The binder, a nanobody, covered a patch of β-strands on a translation elongation factor-like protein, together with that protein's N-terminal tip. The surface mixed hydrophobic side chains, charged groups and accessible backbone, and the nanobody met it chiefly through its CDR3 loop.

Target sequence: MPQLEKVGEVTHYYTRIGVAVVRVTAPLRVGDRIAIKGHTTSFEQTVESMQIEHEAIEEAKPGDLIGLKVVDRVREGDIVYKVVE

Starting nanobody: QVQLQESGGGLVQAGDSLRLSCAASGRPVSSLFVGWFRQAPGKEREFVAASDYDISSTDSVKGRFTISRNNAKNTVYLQMNSLKPEDTAVYYCVATQYRLTPSQLRAAVFDYWGQGTQVTVSS

Modelled complex:
């Protein structure tokens, strides 16, 4: 069974562009498999795109506030997990 | 798709025992992290027990509730002994595909939920 490692928390969601603002708490890279979980939220995706201040990044570090492209709606307080095999 | 169906709830007296059943379909219970949550009136859903090696039960039910399984019947059981009025709640069978740690035992992490079964313990 895969494990979950918490890597961040959603602080805002831009519905029109499908971007979650995430406060990062552990390393996260483009290509990582993630699960986003909350009261009304549960889905998996691959990290395809991340940005800081509109500049694309390949890796997010603890303490970063990032824009994360998401495939479905998220809400403030949802937890972002890295899926680890 | 995983479906979970609880049974065995009811009205009992304080000190009684009751066994809840959770019949699963869609996947073997051996491939799932299976547990139980409960929700008392006016309270948040609360983790009760899980059948993983590192996680057995919450403190309020420790020593009184035992989880077990029958893989041939694809069924998980919650044996509830020495029931107290405080145990009155709707009990939910829950499951996920992820291996969880104690800090991850929140309702949002479980993707599959049964309909719930009422347990009422009168004094």
């Amino acid at each position: 069974m895969p494990q979950l490692e918490k890597v961040g928390e959603v602080t805002h969601y831009y519905t029109r562009i499908g971007v979650a603002v995430v406060r990062v708490t552990a390393p996260l890279r483009v290509g990582d498999r993630i699960a986003i979980k909350g009261h009304t939220t549960s889905f998996e995706q691959t990290v395809e795109s991340m940005q800081i201040e509109h500049e694309a990044i390949e890796e997010a570090k603890p303490g970063d506030l990032i824009g994360l492209k998401v495939v479905d709606r998220v809400r403030e307080g949802d937890i972002v997990y890295k899926v680890v095999e | 798709q995983v479906q979970l169906q609880e049974s065995g709830g009811g009205l009992v007296q304080a000190g009684d025992s009751l066994r809840l059943s959770c019949a699963a379909s869609g996947r073997p219970v051996s491939s799932l992290f299976v547990g139980w949550f409960r929700q008392a009136p006016g309270k948040e859903r609360e983790f009760v027990a899980a059948s993983d090696y590192d996680i057995s039960s919450t403190d309020s039910v420790k020593g009184r509730f035992t989880i077990s399984r029958n893989n041939a019947k694809n069924t998980v059981y919650l044996q509830m002994n020495s029931l107290k009025p405080e145990d009155t709640a709707v009990y939910y069978c829950v499951a996920t595909q992820y291996r969880l740690t104690p800090s991850q035992l929140r309702a949002a992490v479980f993707d599959y939920w049964g309909q719930g079964t009422q347990v009422t313990v009168s004094s």

All structures and binding outcomes here were computed predictions, not measurements. Numbering runs sequentially along each chain and follows no antibody scheme. In each round, a script made substitutions in the working design, the best nanobody so far.

## Round 1: Position 108

The first substitution was alanine 108 to aspartate, where the alanine had rested against target Gly38. With this change, recognition of the target was predicted to improve. Asp108 lay against both Gly38 and Lys37 of the target, and binder Arg99 gained contact with target Met1. A negative charge plausibly suited the neighborhood of the lysine. This variant became the working design.

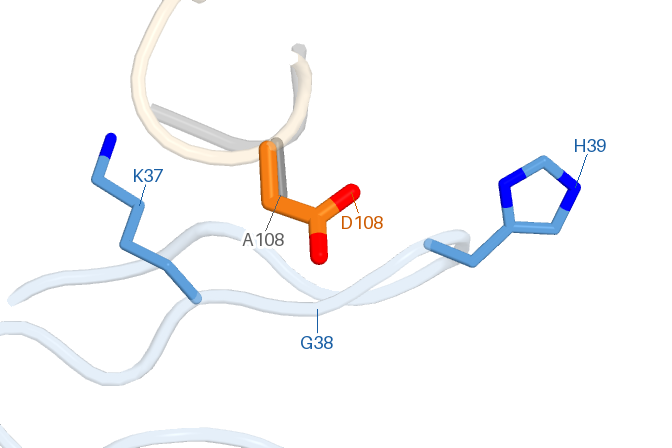
Alanine 108 (gray) to aspartate (orange), with target Lys37, Gly38 and His39 in blue. In every panel, a dashed line is a polar contact in that particular model; some don't hold up in repeat predictions, and the text doesn't count them.

## Round 2: Positions 98, 99, 106 and 108

This round changed tyrosine 98 to threonine, arginine 99 to lysine, arginine 106 to leucine and aspartate 108 to glutamate. Tyr98 had covered target Pro2, Leu4 and Val83 and hydrogen-bonded to Glu44. Arg99 had held the target's first three residues, Arg106 its Tyr81, and Asp108 its Lys37 and Gly38. The modelled grip loosened drastically. The variant could not be placed reliably, and no single substitution could be blamed.

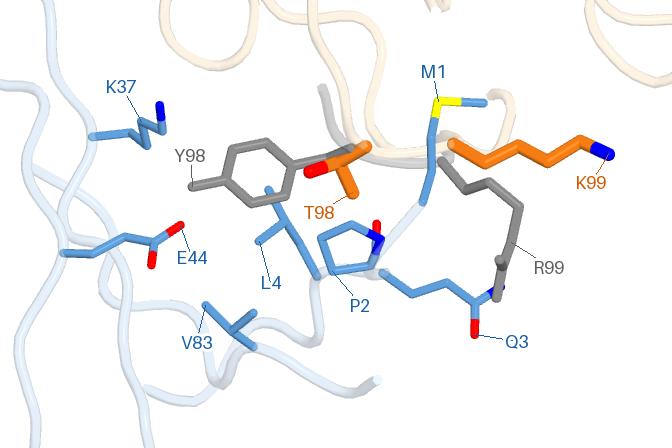
Tyrosine 98 to threonine and arginine 99 to lysine, overlaid on the earlier pose by target Pro2, Gln3, Leu4 and Glu44.

## Round 3: Position 99

Arginine 99 to leucine was tried alone. The arginine had lain against target Met1 and Gln3, hydrogen-bonding to both, while its backbone paired with that of Pro2. Per the model, the substitution probably impaired recognition severely. No dependable binding arrangement emerged, suggesting that a branched, nonpolar side chain was a poor replacement for a long one with a charged tip.

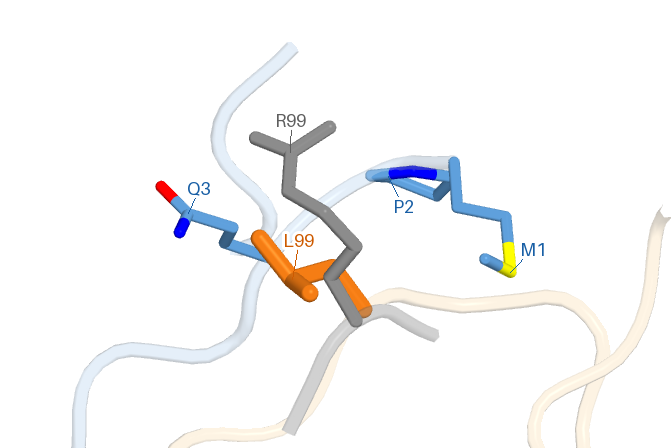
Arginine 99 to leucine, overlaid on the earlier pose by target Met1, Pro2 and Gln3.

## Round 4: Position 111

Aspartate 111 to asparagine altered a residue that had formed a salt bridge with target Lys37 and a hydrogen bond with Ser42. The expectation was that this weakened binding. Asn111 only grazed those partners, and binder Arg99 no longer rested on target Met1. Since asparagine has nearly the shape of aspartate, the missing charge was the likely cause.

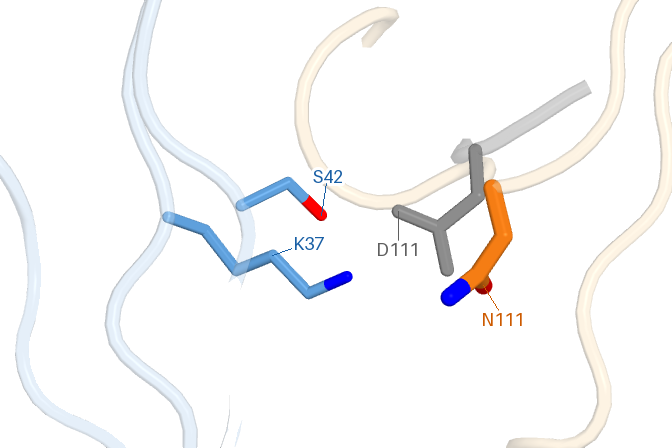
Aspartate 111 to asparagine, with target Lys37 and Ser42.

## Round 5: Positions 96, 97 and 98

Threonine 96 to tryptophan, glutamine 97 to phenylalanine and tyrosine 98 to methionine came together. Thr96 had lacked a steady partner, Gln97 had brushed target Met1, Pro2 and Glu44, and Tyr98 had spanned target Pro2, Leu4, Val83 and Glu44. With these changes, recognition was predicted to deteriorate sharply. The binder's position became uncertain, perhaps through added bulk or loss of the tyrosine.

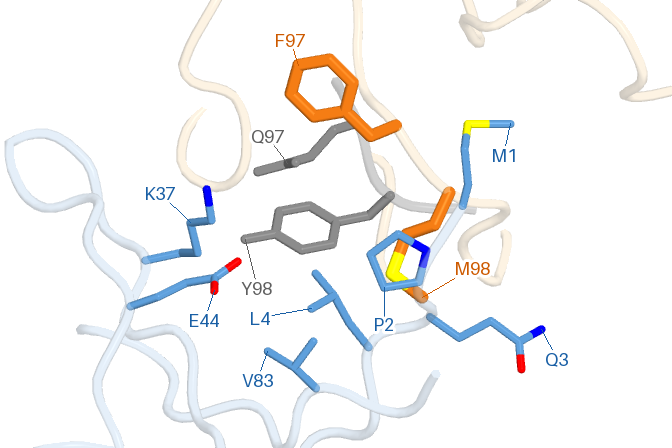
Tyrosine 98 to methionine and glutamine 97 to phenylalanine, overlaid on the earlier pose by target Met1, Pro2, Leu4 and Glu44.

## Round 6: Positions 97, 98 and 108

Next came glutamine 97 to leucine, tyrosine 98 to lysine and aspartate 108 to threonine. The first two had bordered target Pro2 and Glu44, and the third Lys37 and Gly38. The computed grip loosened greatly, leaving no trustworthy complex. Lysine may have been ill suited to the hydrophobic patch beneath the tyrosine, though its effect was not isolated.

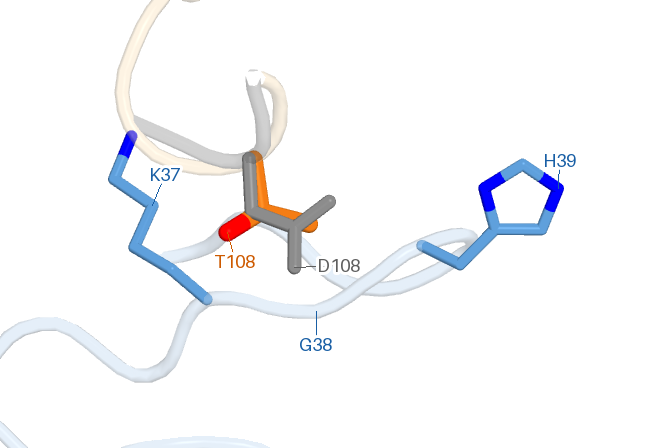
Aspartate 108 to threonine, overlaid on the earlier pose by target Lys37, Gly38 and His39.

## Round 7: Positions 99, 100 and 111

The substitutions were arginine 99 to asparagine, leucine 100 to tryptophan and aspartate 111 to asparagine. The old residues had, respectively, held the target's N-terminus, skimmed its Leu4 and bonded to its Lys37 and Ser42. According to the model, recognition probably suffered badly, and no clear placement resulted. Asn111 had been unfavorable alone, and the other changes presumably added to the cost.

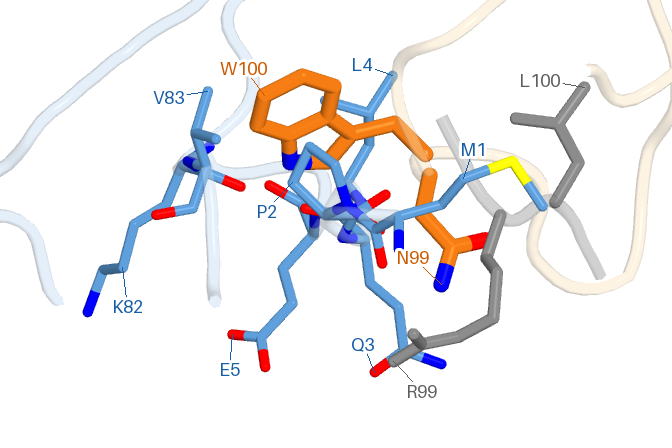
Leucine 100 to tryptophan and arginine 99 to asparagine, overlaid on the earlier pose by target Met1 through Glu5.

## Round 8: Positions 98, 104 and 111

This variant carried tyrosine 98 to leucine, glutamine 104 to leucine and aspartate 111 to glutamate. The old residues had hydrogen-bonded, in order, to the target's Glu44, Leu4 backbone and Ser42. Binding was expected to be much weaker, and new contacts could not be assigned. Leucine side chains cannot form hydrogen bonds, and the longer glutamate may have fitted poorly against target Lys37.

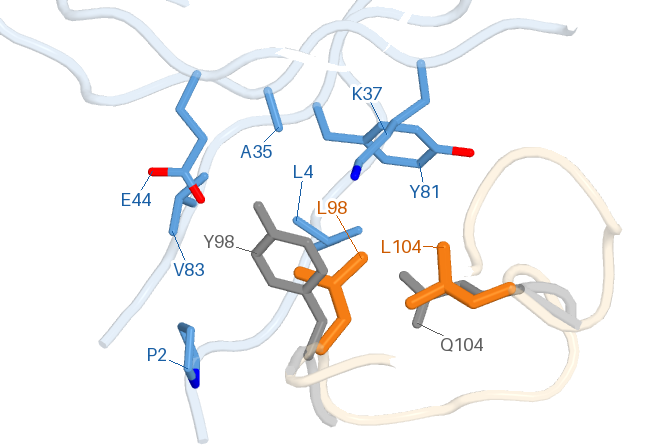
Tyrosine 98 to leucine and glutamine 104 to leucine, overlaid on the earlier pose by target Leu4, Glu44, Tyr81 and Val83.

## Round 9: Positions 96, 106 and 108

Threonine 96 to leucine accompanied arginine 106 to lysine and aspartate 108 to threonine. Thr96 had made no lasting contact, Arg106 had hydrogen-bonded to target Tyr81, and Asp108 had adjoined target Lys37 and Gly38. Once these changes were made, predicted recognition deteriorated steeply. The binder sat differently, with Lys106 against target Glu44. Thr108 touched target Pro2 and Val83 and hydrogen-bonded to Lys37 and Glu44. The replaced residues may together have helped orient the loop.

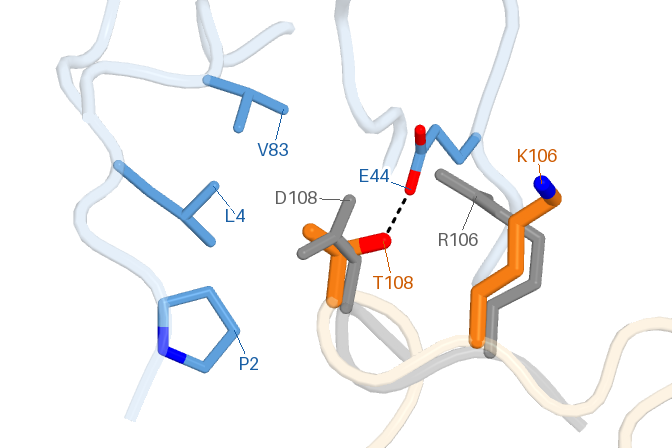
Aspartate 108 to threonine and arginine 106 to lysine by target Pro2, Leu4, Glu44 and Val83, with the old binder overlaid on the new pose.

## Round 10: Positions 33, 98 and 109

This round changed phenylalanine 33 to tyrosine, tyrosine 98 to valine and valine 109 to leucine. Phe33, in CDR1, had grazed target Met1, Tyr98 had covered the patch around target Leu4, and Val109 had leaned on target Tyr81. The predicted grip loosened. Val98 kept target Pro2 and Leu4 but lost Val83 and the Glu44 hydrogen bond. Tyr33 still only grazed its neighbor, and Leu109 added contact with target Lys37. The losses at position 98 plausibly outweighed that gain.

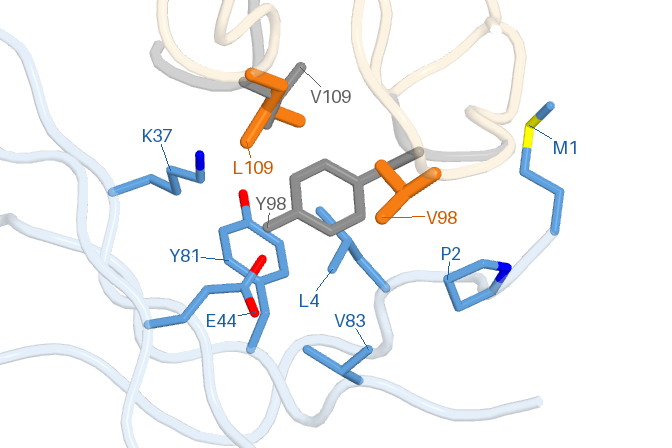
Tyrosine 98 to valine and valine 109 to leucine, with target Pro2, Leu4, Lys37, Glu44, Tyr81 and Val83.

## Round 11: Positions 98, 109 and 111

Tyrosine 98 to valine returned, with valine 109 to tyrosine and aspartate 111 to glutamate. The old residues had engaged the target's Leu4 patch, Tyr81 and Lys37, respectively. Per the model, the combination probably impaired recognition greatly. No reliable arrangement was found, so the larger residues at 109 and 111 may have compounded the loss of Tyr98.

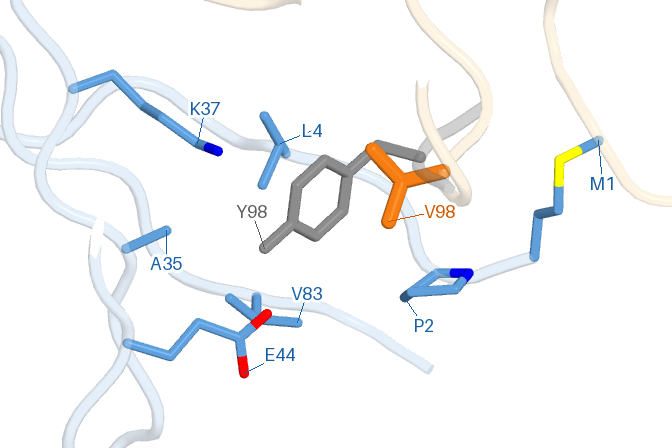
Tyrosine 98 to valine, overlaid on the earlier pose by target Pro2, Leu4, Glu44 and Val83.

## Round 12: Position 56

Serine 56 to glycine altered a CDR2 residue with no steady hold on the target. The expectation was that binding stayed about the same. Glycine found no partner either, which likely explained the indifference. The working design kept its serine.

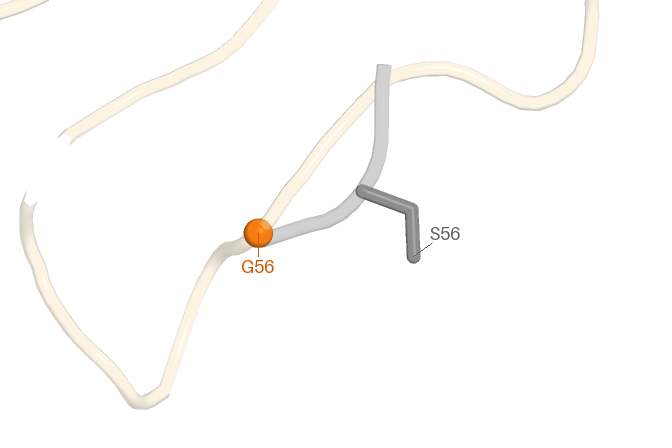
Serine 56 to glycine, with no target residue near enough to draw.

## Round 13: Positions 32, 100, 108 and 111

The substitutions were leucine 32 to isoleucine, leucine 100 to glycine, aspartate 108 to lysine and aspartate 111 to glutamate. The leucines had lightly touched target Met1 and Leu4, respectively, and both aspartates had met target Lys37. With these in place, recognition was predicted to deteriorate severely. The geometry of the complex was unresolved, but repulsion between binder Lys108 and target Lys37 was one possible contributor.

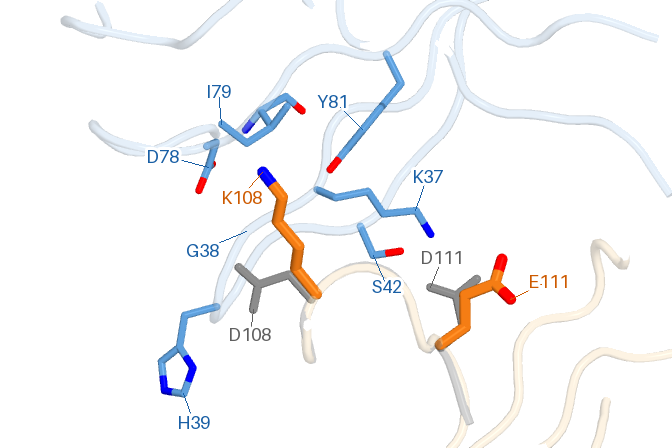
Aspartate 108 to lysine and aspartate 111 to glutamate, overlaid on the earlier pose by target Lys37, Gly38 and Ser42.

## Round 14: Positions 34, 55 and 99

Valine 34 to methionine and isoleucine 55 to threonine accompanied arginine 99 to lysine. Only the arginine had steadily touched the target, at Met1, Pro2 and Gln3. The modelled grip tightened. Lys99 still lay on target Met1 and paired with the Pro2 backbone, but gave up the arginine's other interactions, while Met34 and Thr55 had no regular partners. These contacts did not explain the gain. All three substitutions entered the working design.

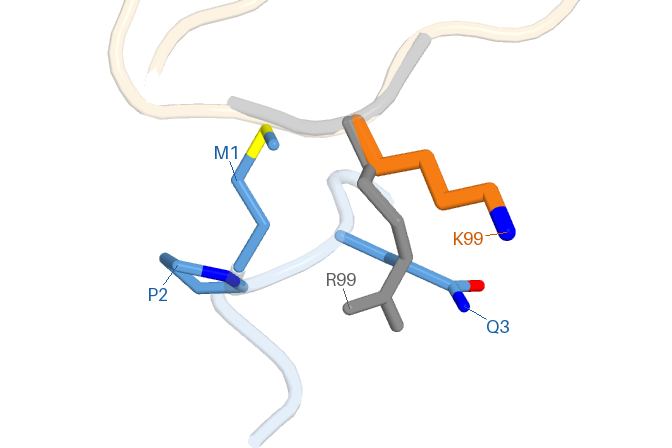
Arginine 99 to lysine, with target Met1, Pro2 and Gln3.

## Round 15: Positions 29, 99, 104 and 108

This round changed valine 29 to isoleucine, lysine 99 to arginine, glutamine 104 to glycine and aspartate 108 to alanine. Val29 had lacked a steady partner, Lys99 and Gln104 had bonded to the target backbone at Pro2 and Leu4, and Asp108 had adjoined target Lys37 and Gly38. By the model's account, recognition was probably impaired.

Gly104 lost hold of the target, although binder Arg99, Leu100 and Val109 gained contacts with its Leu4. Ala108 kept the aspartate's neighbors without its charge, and binder Arg106 approached the like-charged target Lys6. Poorer electrostatics and the lost hydrogen bond may have outweighed the additions. The working design stood.

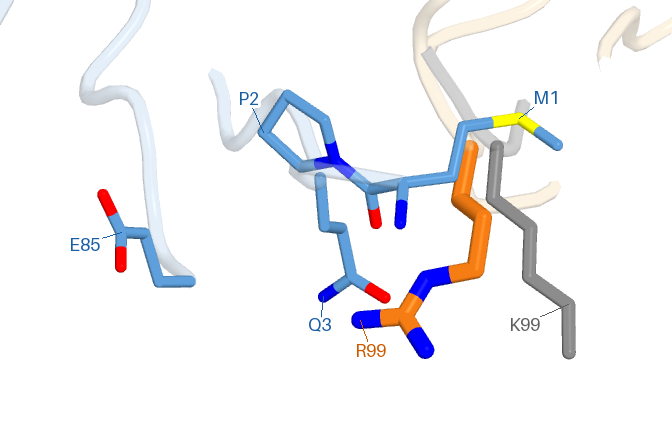
Lysine 99 to arginine, with target Met1, Pro2, Gln3 and Glu85.

## Round 16: Positions 52, 96, 101 and 104

The substitutions were aspartate 52 to glutamate, threonine 96 to valine, threonine 101 to asparagine and glutamine 104 to methionine. Only Gln104 had made a steady contact, its hydrogen bond to the backbone of target Leu4. The expectation was that binding strengthened.

Met104 nestled against target Leu4, Glu5 and Tyr81, Val96 brushed target Met1 and Lys37, and the other two had no lasting contact. Binder Lys99 gained contact with target Gln3 and a backbone bond to Leu4, against which binder Leu100 also settled. Fuller hydrophobic packing was a plausible reason, though no substitution was tested alone. All four were kept.

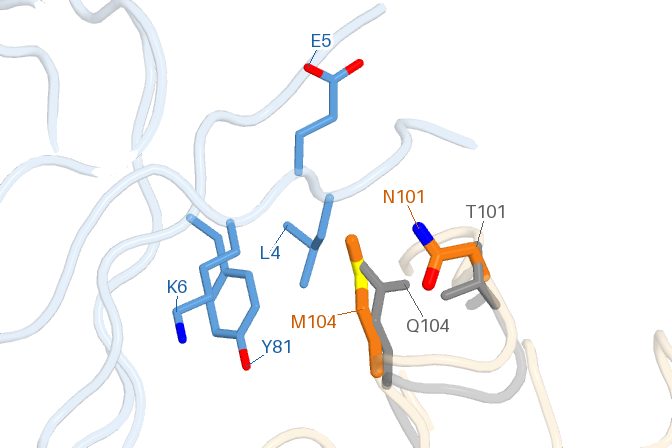
Glutamine 104 to methionine and threonine 101 to asparagine, with target Leu4, Glu5, Lys6 and Tyr81.

## What the predictions favored

The best design combined the substitutions of rounds 1, 14 and 16 and was predicted to bind far better than the starting nanobody, through a confidently modelled interface.

Final nanobody: QVQLQESGGGLVQAGDSLRLSCAASGRPVSSLFMGWFRQAPGKEREFVAASEYDTSSTDSVKGRFTISRNNAKNTVYLQMNSLKPEDTAVYYCVAVQYKLNPSMLRADVFDYWGQGTQVTVSS

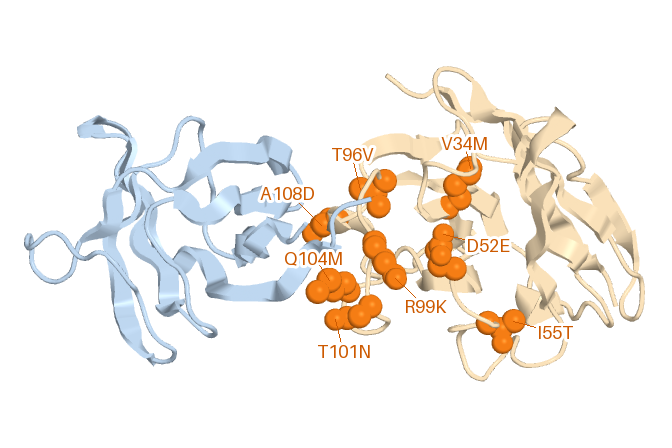
The whole final complex, with the target pale blue, the binder pale orange and side chains that differ from the start as orange spheres.

The predictions favored a CDR3 that paired with the target's N-terminal backbone and covered the hydrophobic surface beside it. At binder position 98 they favored tyrosine, which could lie across target Pro2, Leu4 and Val83 while hydrogen-bonding to Glu44. Position 99 supplied the backbone pairing and suited a long, positive side chain, lysine or arginine. Nonpolar Leu100, Met104 and Val109 together covered target Leu4 and Tyr81. Near target Lys37, single substitutions supported aspartate at both 108 and 111, the latter forming the salt bridge.

The clearest things to avoid were leucine at 99 and loss of the charge at 111. Every variant that replaced Tyr98, replaced Asp108 or lengthened Asp111 to glutamate was also predicted to bind less well, although each carried other substitutions that could have shared the blame.